Engineer: How does a small helical protein recognize a surface where acidic side chains, aromatic rings and aliphatic patches lie side by side? Polar groups that give up water need new partners, while the greasy parts need a close fit. That is the problem posed by our target, the bacterial [ribosomal protein bS18]-alanine N-acetyltransferase.

The target sequence is: MSRRHIKQVAQIEQACFSQPWSEKSLEAELDNPNAIFLVAEEDHIVAGYMGMHTVLDEGYIANIAISQQFRRRGTATLLTKRMMEYAREKQLSFLTLEVRQSNEAAISLYRKMGFDQVGQRRNFYAKPCEDAILMTLYFKPQGREDKR

The starting minibinder, 88 residues long, is: SENISELVNVAAEVLEDLVDIVLGVLGLPKDPSEPKLSSKTGISKAFSLREKVKKTYLKYKDNPKAVALYESMLDIADDVHVFLKHQQ

Computed backbone of the complex, before any changes:
């Protein structure tokens, strides 16, 4: 993600979330060494984005948002695959995320990408209240558990 | 016997900073001249604090007291993460 994407990413944020990133906050995140935002672009139109925070070798996937006109075109799959490639290049041990228990499409996508359910957080989401499914993708063999 | 006072000090600093993040997101900063934090900015700052604790913890990972302290800090960080996500 670069400065030229910020206005369109902020627009997707406003359409998708009740408390969107402001343009100012998105600009500040460009300077955060522990944050990465990937943007999917088609003909200079931002189709979607995916953000991640890192804690040393751990990756915590934040929001993924797809512009409505680009939904069901494989944009989420593309962003997820690109984030996994980035995580491997940065030698992260794992990626982890939260997803609504009712979001069968996202859960299915993440399972196809190699994520497995590792837990559940009761009443994690509000409006409506719903449990979260915790899903994690490990890149390294279990013999490196000391880094947990 | 290995002294974990460095990890205890880092944990205490992180707890204070987590409280400051929560208050900032609620619009109740200790310094009233500070602007309200967005929940997304609060989440970003909280992950930086997790990194600080983990860096120090790894020096003491073979000490059971350090493991117990770190696990307690992860539980607290998880509760703060849930709270901050609910502010979105």
């Amino acid at each position: 993600m670069s400065r030229r994407h910020i206005k369109q990413v902020a627009q997707i944020e406003q359409a998708c979330f009740s408390q969107p990133w402001s343009e100012k906050s998105l600009e500040a995140e460009l300077d955060n060494p522990n944050a990465i935002f990937l943007v999917a672009e088609e003909d200079h139109i931002v189709a979607g984005y995916m953000g991640m925070h890192t804690v040393l070798d751990e990756g915590y996937i934040a929001n993924i948002a797809i512009s409505q006109q680009f939904r069901r075109r494989g944009t989420a799959t593309l962003l997820t695959k690109r984030m996994m490639e980035y995580a491997r290049e940065k030698q992260l041990s794992f990626l982890t995320l939260e997803v609504r228990q009712s979001n069968e499409a996202a859960i299915s996508l993440y399972r196809k990408m190699g994520f497995d359910q590792v837990g559940q957080r009761r009443n994690f989401y509000a409006k409506p209240c719903e449990d979260a499914i915790l899903m994690t993708l490990y890149f390294k063999p279990q013999g490196r558990e000391d880094k947990r | 016997s290995e002294n974990i006072s460095e990890l205890v000090n880092v944990a205490a600093e992180v707890l204070e900073d987590l409280v400051d993040i929560v208050l900032g997101v609620l619009g109740l900063p200790k310094d009233p001249s500070e602007p309200k934090l967005s929940s997304k900015t609060g989440i970003s700052k909280a992950f930086s604090l997790r990194e600080k604790v983990k860096k120090t913890y790894l020096k003491y990972k073979d000490n059971p007291k350090a493991v117990a302290l770190y696990e307690s800090m992860l539980d607290i960080a998880d509760d703060v993460h849930v709270f901050l996500k609910h502010q979105q």

Analyst: All structures and binding effects discussed here are computed predictions, with no experimental measurement behind them.

Engineer: Does the binder mutation K54Q weaken or strengthen binding to the target?

Analyst: It weakens predicted binding greatly. K54, on the binder's second helix, lies against the target's V55 and L56 and forms salt bridges with its D57 and E58. Glutamine has no charge to offer that acidic pair, which probably explains why the mutant has no reliable docking position.

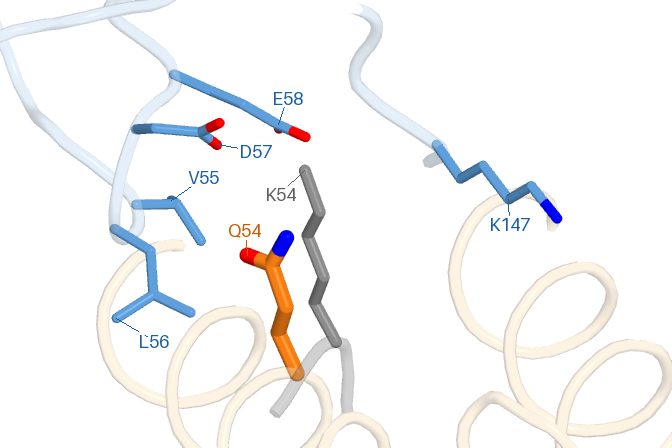
K54Q is shown with the old side chain in gray, the new one in orange, and target residues including V55, L56, D57 and E58 in blue. In every panel, a dashed line is a polar contact in that particular model; a bond that most other predictions lack is treated as absent in the text.

Engineer: Consider S39A/K40Q/D78E. Does it raise, lower or preserve binding?

Analyst: It lowers modelled binding. Binder position 39 loses its hydrogen bond to target Q19, and position 40 trades a salt bridge with target E13 for hydrogen bonds to E13 and W21. The binder's E78 still pairs with target R121. The lost charge pair is a plausible cause, though the mutations aren't separated.

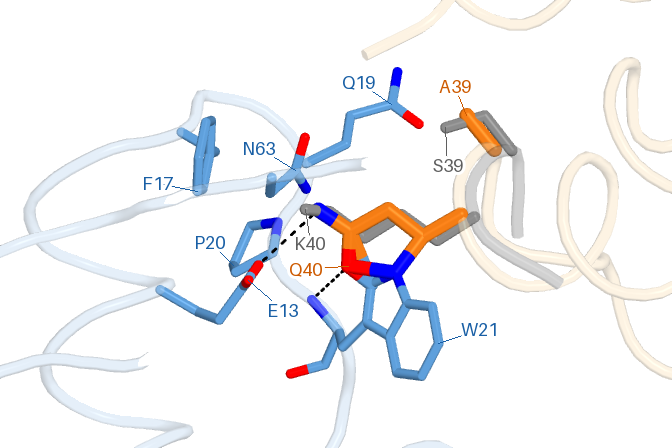
K40Q and S39A are shown near target E13, Q19, P20 and W21.

Engineer: How would you tag S44T: better, worse or a tie?

Analyst: Worse, by a wide predicted margin. S44, on the binder's second helix, hydrogen-bonds to target E29 and N32 and rests against target H53. Threonine keeps the hydroxyl, yet the mutant can't be placed with confidence, suggesting there is little room for an added methyl group.

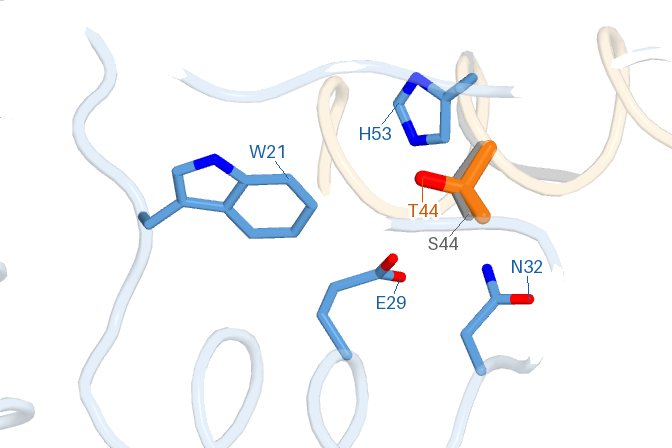
S44T is overlaid on the earlier pose, with target W21, E29, N32 and H53.

Engineer: Does H81M tend to improve or spoil binding?

Analyst: It is predicted to spoil it badly. H81, on the binder's third helix, hydrogen-bonds to target E98 and leans on target F124. Methionine supplies neither a ring nor a hydrogen-bond donor, which may be why no convincing complex emerges.

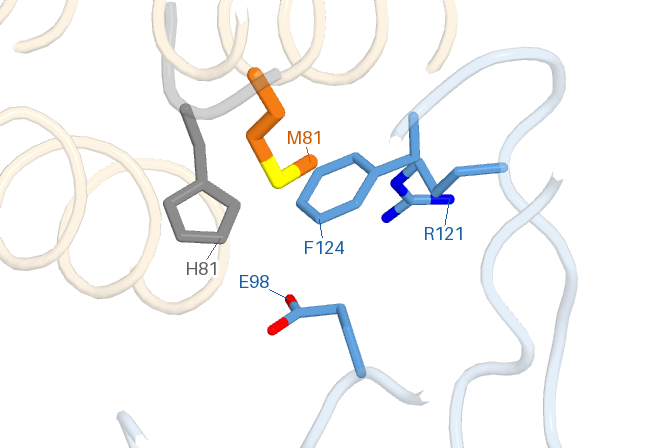
H81M is shown with target E98, R121 and F124.

Engineer: Would Q87T bind better or worse than the running best?

Analyst: Far worse in the prediction, with its placement uncertain. The binder's Q87 hydrogen-bonds to target Q19 through its backbone, which threonine also has, so that contact doesn't explain the loss.

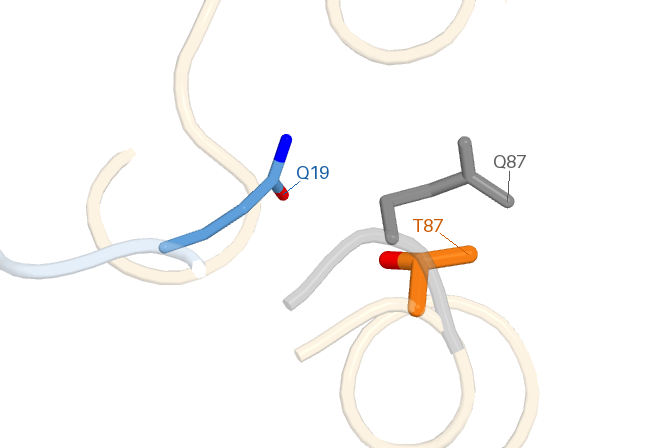
Q87T is shown beside target Q19.

Engineer: Does F47E weaken or strengthen binding?

Analyst: It sharply weakens computed binding. F47, on the binder's second helix, nestles against target H53 and Y60. Glutamate puts a charge that is costly to dehydrate in place of that ring, a likely reason the mutant lacks a well-defined pose.

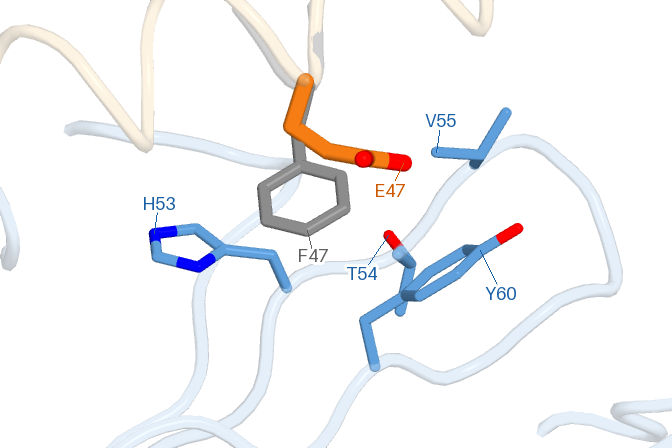
F47E is overlaid on the earlier pose, with target H53, T54, V55 and Y60.

Engineer: Take S44E/D78Y/Q87H. Is binding raised, lowered or preserved?

Analyst: Greatly lowered, the prediction says, with no dependable arrangement. S44E would bring an acid next to the target's acidic E29, D78Y removes the partner for target R121, and Q87H alters a residue whose backbone meets target Q19. Any of them could contribute.

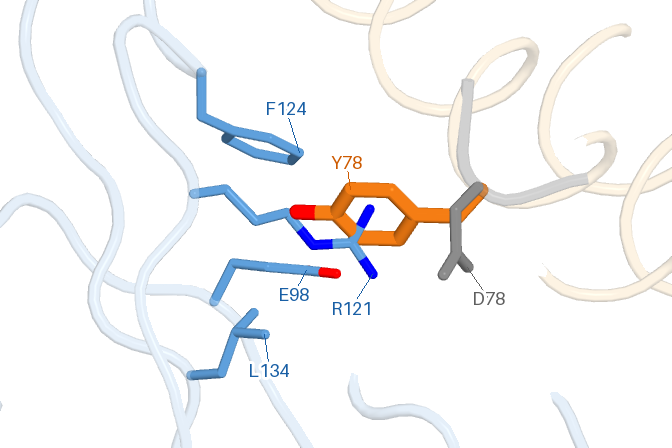
D78Y is overlaid on the earlier pose, near target E98, R121 and F124.

Engineer: Tag A46Y as better, worse or a tie.

Analyst: Better, as modelled, so A46Y is carried forward in the running best. Neither residue at this second-helix position touches the target consistently. Elsewhere, binder S39 now lies against target Q19 and bonds to it through the backbone instead of the side chain. Binder K40 gains packing with target E13, while binder H81 loses its bond to target E98. The benefit may be indirect, as these shifts don't clearly explain it.

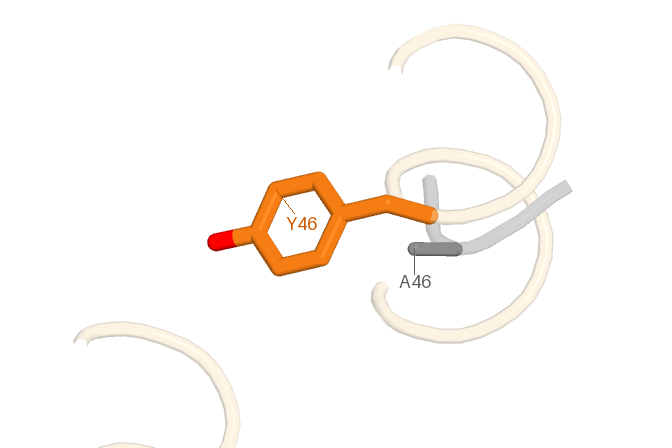
A46Y is shown with no target residue close enough to draw.

Engineer: Is F47A likely to improve or spoil binding?

Analyst: It is expected to spoil it severely. Alanine still touches target H53 but no longer reaches Y60, and other contacts slip, including binder K55 against target L56. Together with F47E, this suggests the spot needs a large nonpolar side chain.

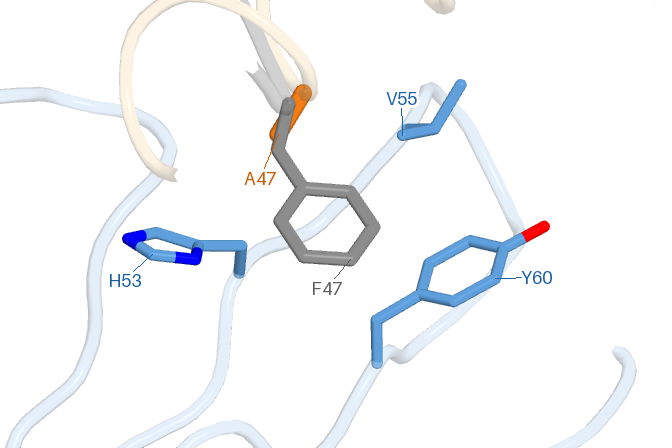
F47A is shown with target H53, V55 and Y60.

Engineer: Would S38K/K40R/R50G bind better or worse than the running best?

Analyst: Much worse by prediction, and its docking is unresolved. In the running best, binder S38 touches target Q19, K40 pairs with target E13, and R50 covers target V55. Arginine keeps the charge at 40 but changes the shape, lysine adds bulk at 38, and glycine strips a contact and may loosen the helix. The blame can't be divided.

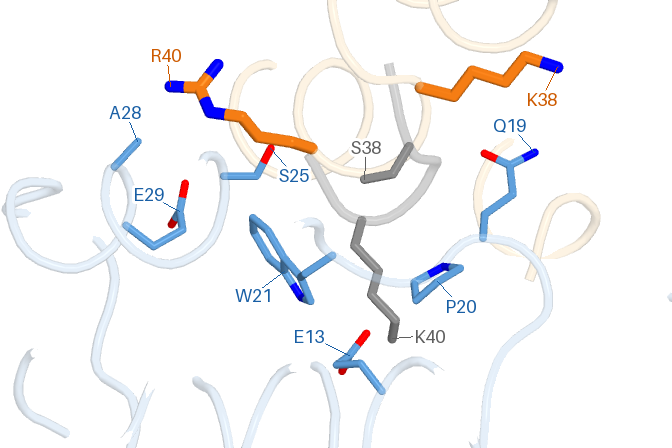
K40R and S38K are overlaid on the earlier pose, near target E13, Q19, P20 and W21.

Engineer: Does T41A weaken or strengthen binding?

Analyst: Neither; predicted binding is about steady, and the mutation isn't kept. The binder's second helix loses a hydrogen bond to target S25, and alanine only grazes target W21. Binder R50 gains a salt bridge with target E58, so the lost bond seems either minor or offset.

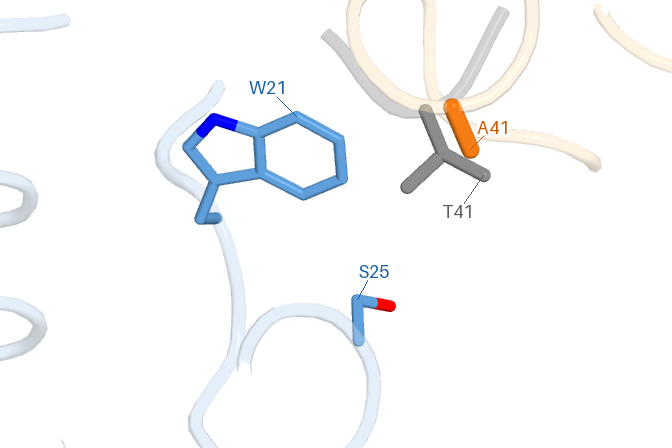
T41A is shown with target W21 and S25.

Engineer: Consider S38E/D78Y/H86K. Does it raise, lower or preserve binding?

Analyst: It lowers computed binding steeply, leaving no trustworthy pose. It changes the binder's loop beside target Q19, the aspartate against target R121, and the histidine bonded to the backbone of target N123 and F124. Both mutants containing D78Y fare badly, but neither isolates it.

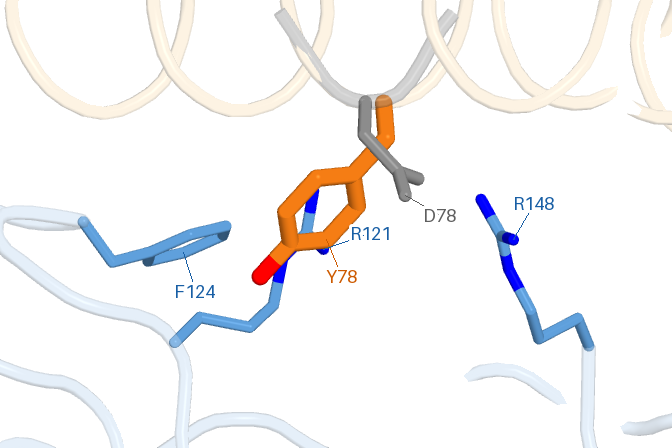
D78Y is overlaid on the earlier pose, with target R121, F124 and R148.

Engineer: Is K40F/K55E/L74E better, worse or a tie?

Analyst: Worse, as predicted. The binder's F40 keeps contact with target W21 but can't pair with E13, and its E55 still lies on target L56. Binder position 74, previously without a lasting contact, now puts a negative charge near target E58. The missing salt bridge and the repulsion could both matter.

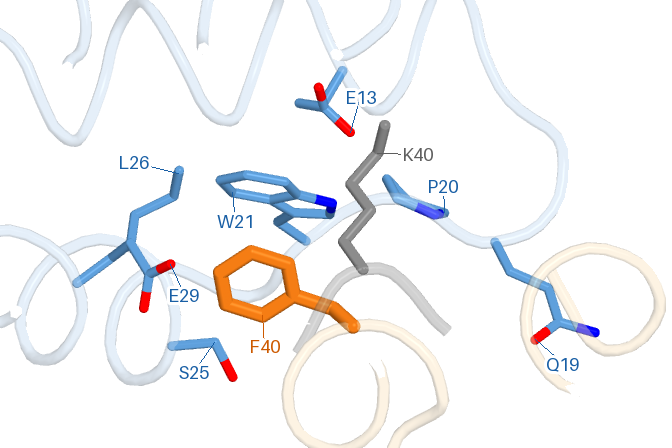
K40F is shown near target E13, Q19, P20 and W21.

Engineer: Does S38G tend to improve or spoil binding?

Analyst: It spoils modelled binding by a large margin. This binder loop residue stops touching target Q19. Its neighbors S39 and K40 lose packing against target Q19 and E13, and T41 loses its bond to target S25. Glycine's flexibility may unsettle the entry to the second helix.

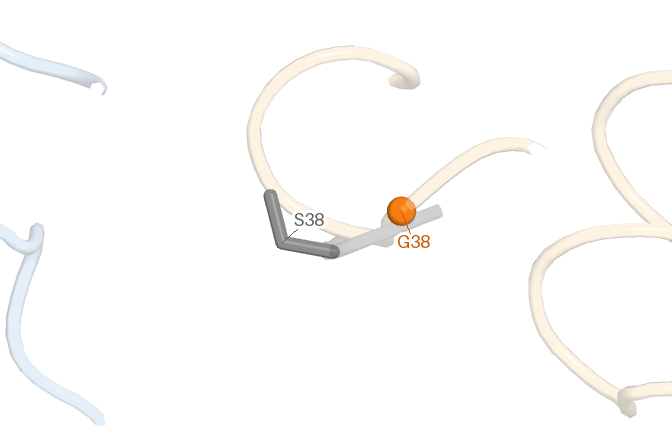
S38G is shown with the old binder overlaid on the new pose and no target residue close enough to draw.

Engineer: Would E51D/H81Y/H86R bind better or worse than the running best?

Analyst: Better, according to the prediction, and all three join A46Y in the running best. The binder's shorter D51 keeps the hydrogen bond to target N34 and adds one to the backbone of target L56. Y81 stays against target F124 and bonds to target E98, where the histidine bonded to R121. R86 holds the target backbone at N123, though no longer at F124.

Binder R50 and K85 also gain salt bridges with target E58 and E98, and binder L58 meets target L56, while some contacts at binder positions 39 to 41 fade. Unlike methionine, tyrosine preserves a ring and a donor at 81, which may help, but no single mutation can be credited.

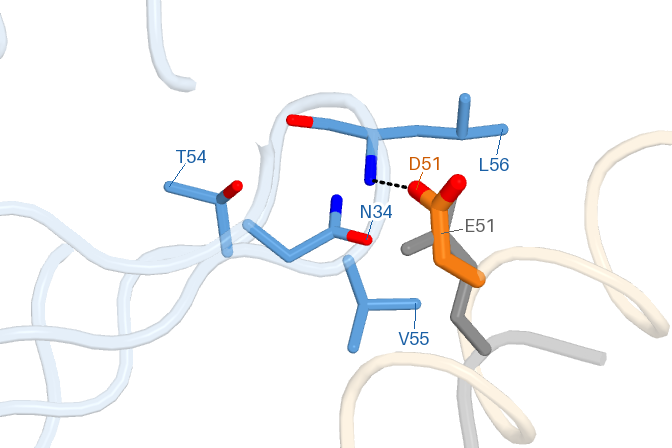
E51D is shown with target N34, T54, V55 and L56.

Engineer: Does L74Y weaken or strengthen binding?

Analyst: Neither; expected binding stays about level, so leucine remains. Tyrosine reaches from the binder's third helix to target R148, while binder K54 loses its salt bridge with target D57. The two changes may cancel.

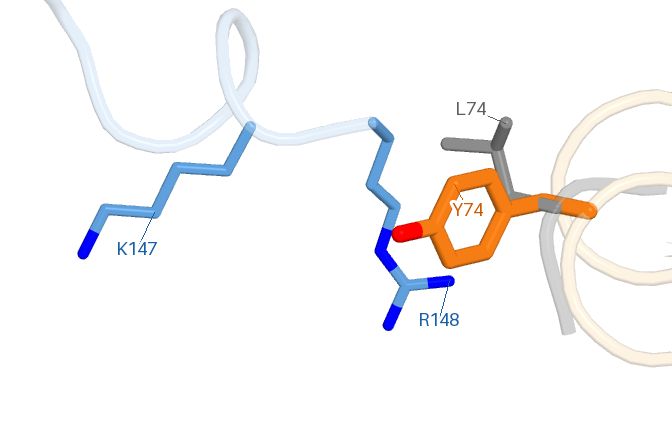
L74Y is shown with target K147 and R148.

Engineer: Take I43S/Y70F/K85L. Is binding raised, lowered or preserved?

Analyst: Heavily lowered in the prediction, with no clear binding mode. The binder's K85 pairs with target E98 and rests on target F124, and leucine can't supply that charge. Binder I43 only brushes target H53 and binder Y70 makes no sustained contact, but changing them might disturb the binder's own fold. The cause remains open.

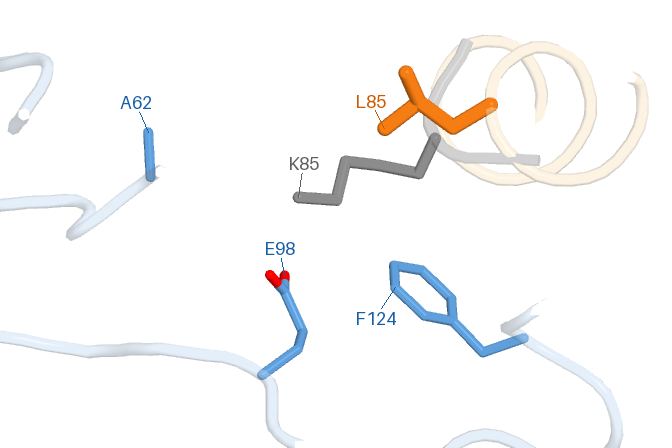
K85L is overlaid on the earlier pose, with target A62, E98 and F124.

Engineer: Tag K40S/L74V/R86K as better, worse or a tie.

Analyst: Worse, as computed. The binder's S40 hydrogen-bonds to target W21 and the Q19 backbone but gives up the salt bridge with target E13. Binder V74 makes no regular contact, and K86 keeps the bond to target N123. Packing around Y81 shifts, and binder K85 loses its pairing with target E98. The lost charge pairs may outweigh the new contacts.

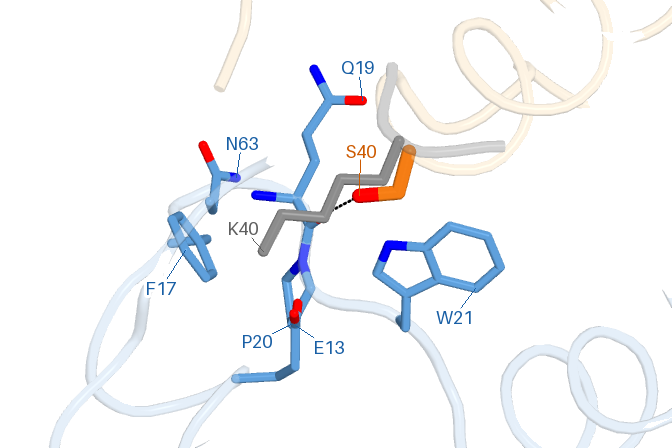
K40S is shown near target E13, Q19, P20 and W21.

Engineer: Which design comes out best overall?

Analyst: A46Y/E51D/H81Y/H86R, which is predicted to bind far better than the start and has a confidently modelled interface.

Its sequence is: SENISELVNVAAEVLEDLVDIVLGVLGLPKDPSEPKLSSKTGISKYFSLRDKVKKTYLKYKDNPKAVALYESMLDIADDVYVFLKRQQ

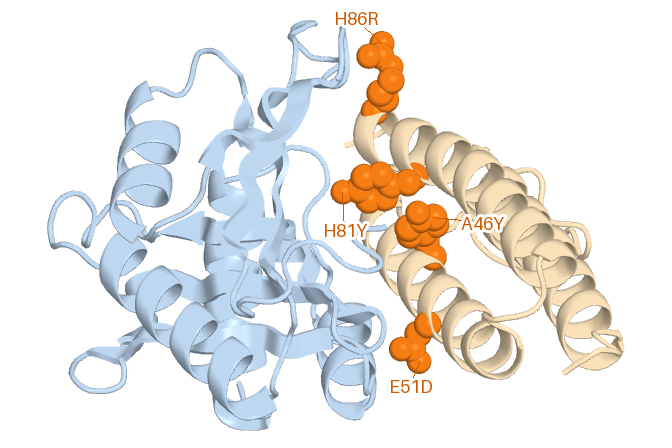
The whole final complex shows the target in pale blue and the binder in pale orange, with the side chains of A46Y/E51D/H81Y/H86R as orange spheres.

Engineer: What does this target want from a binder?

Analyst: The predictions favor a second helix with a small serine at 44 for target E29 and N32, a large nonpolar ring at 47 for target H53 and Y60, and a lysine at 54 for target D57 and E58. Single mutants support each choice. Lysine at 40 facing target E13, arginine at 50 facing target E58, and aspartate at 51 facing target N34 are favored too, though that evidence comes from combined mutations.

On the third helix, the favored design has an acid at 78 for target R121, a hydrogen-bonding ring at 81 and a lysine at 85 for target E98 and F124, and a donor at 86 for the target's N123 backbone. The predictions also prefer the binder's Y46 and Q87, for reasons the contacts leave unclear. They disfavor glycine at 38, extra bulk at 44, losing the ring at 47 or 81, and neutralizing 54. More tentatively, they argue against removing the positive charge at 40 or 85, or placing an acid at 74 beside the target's E58.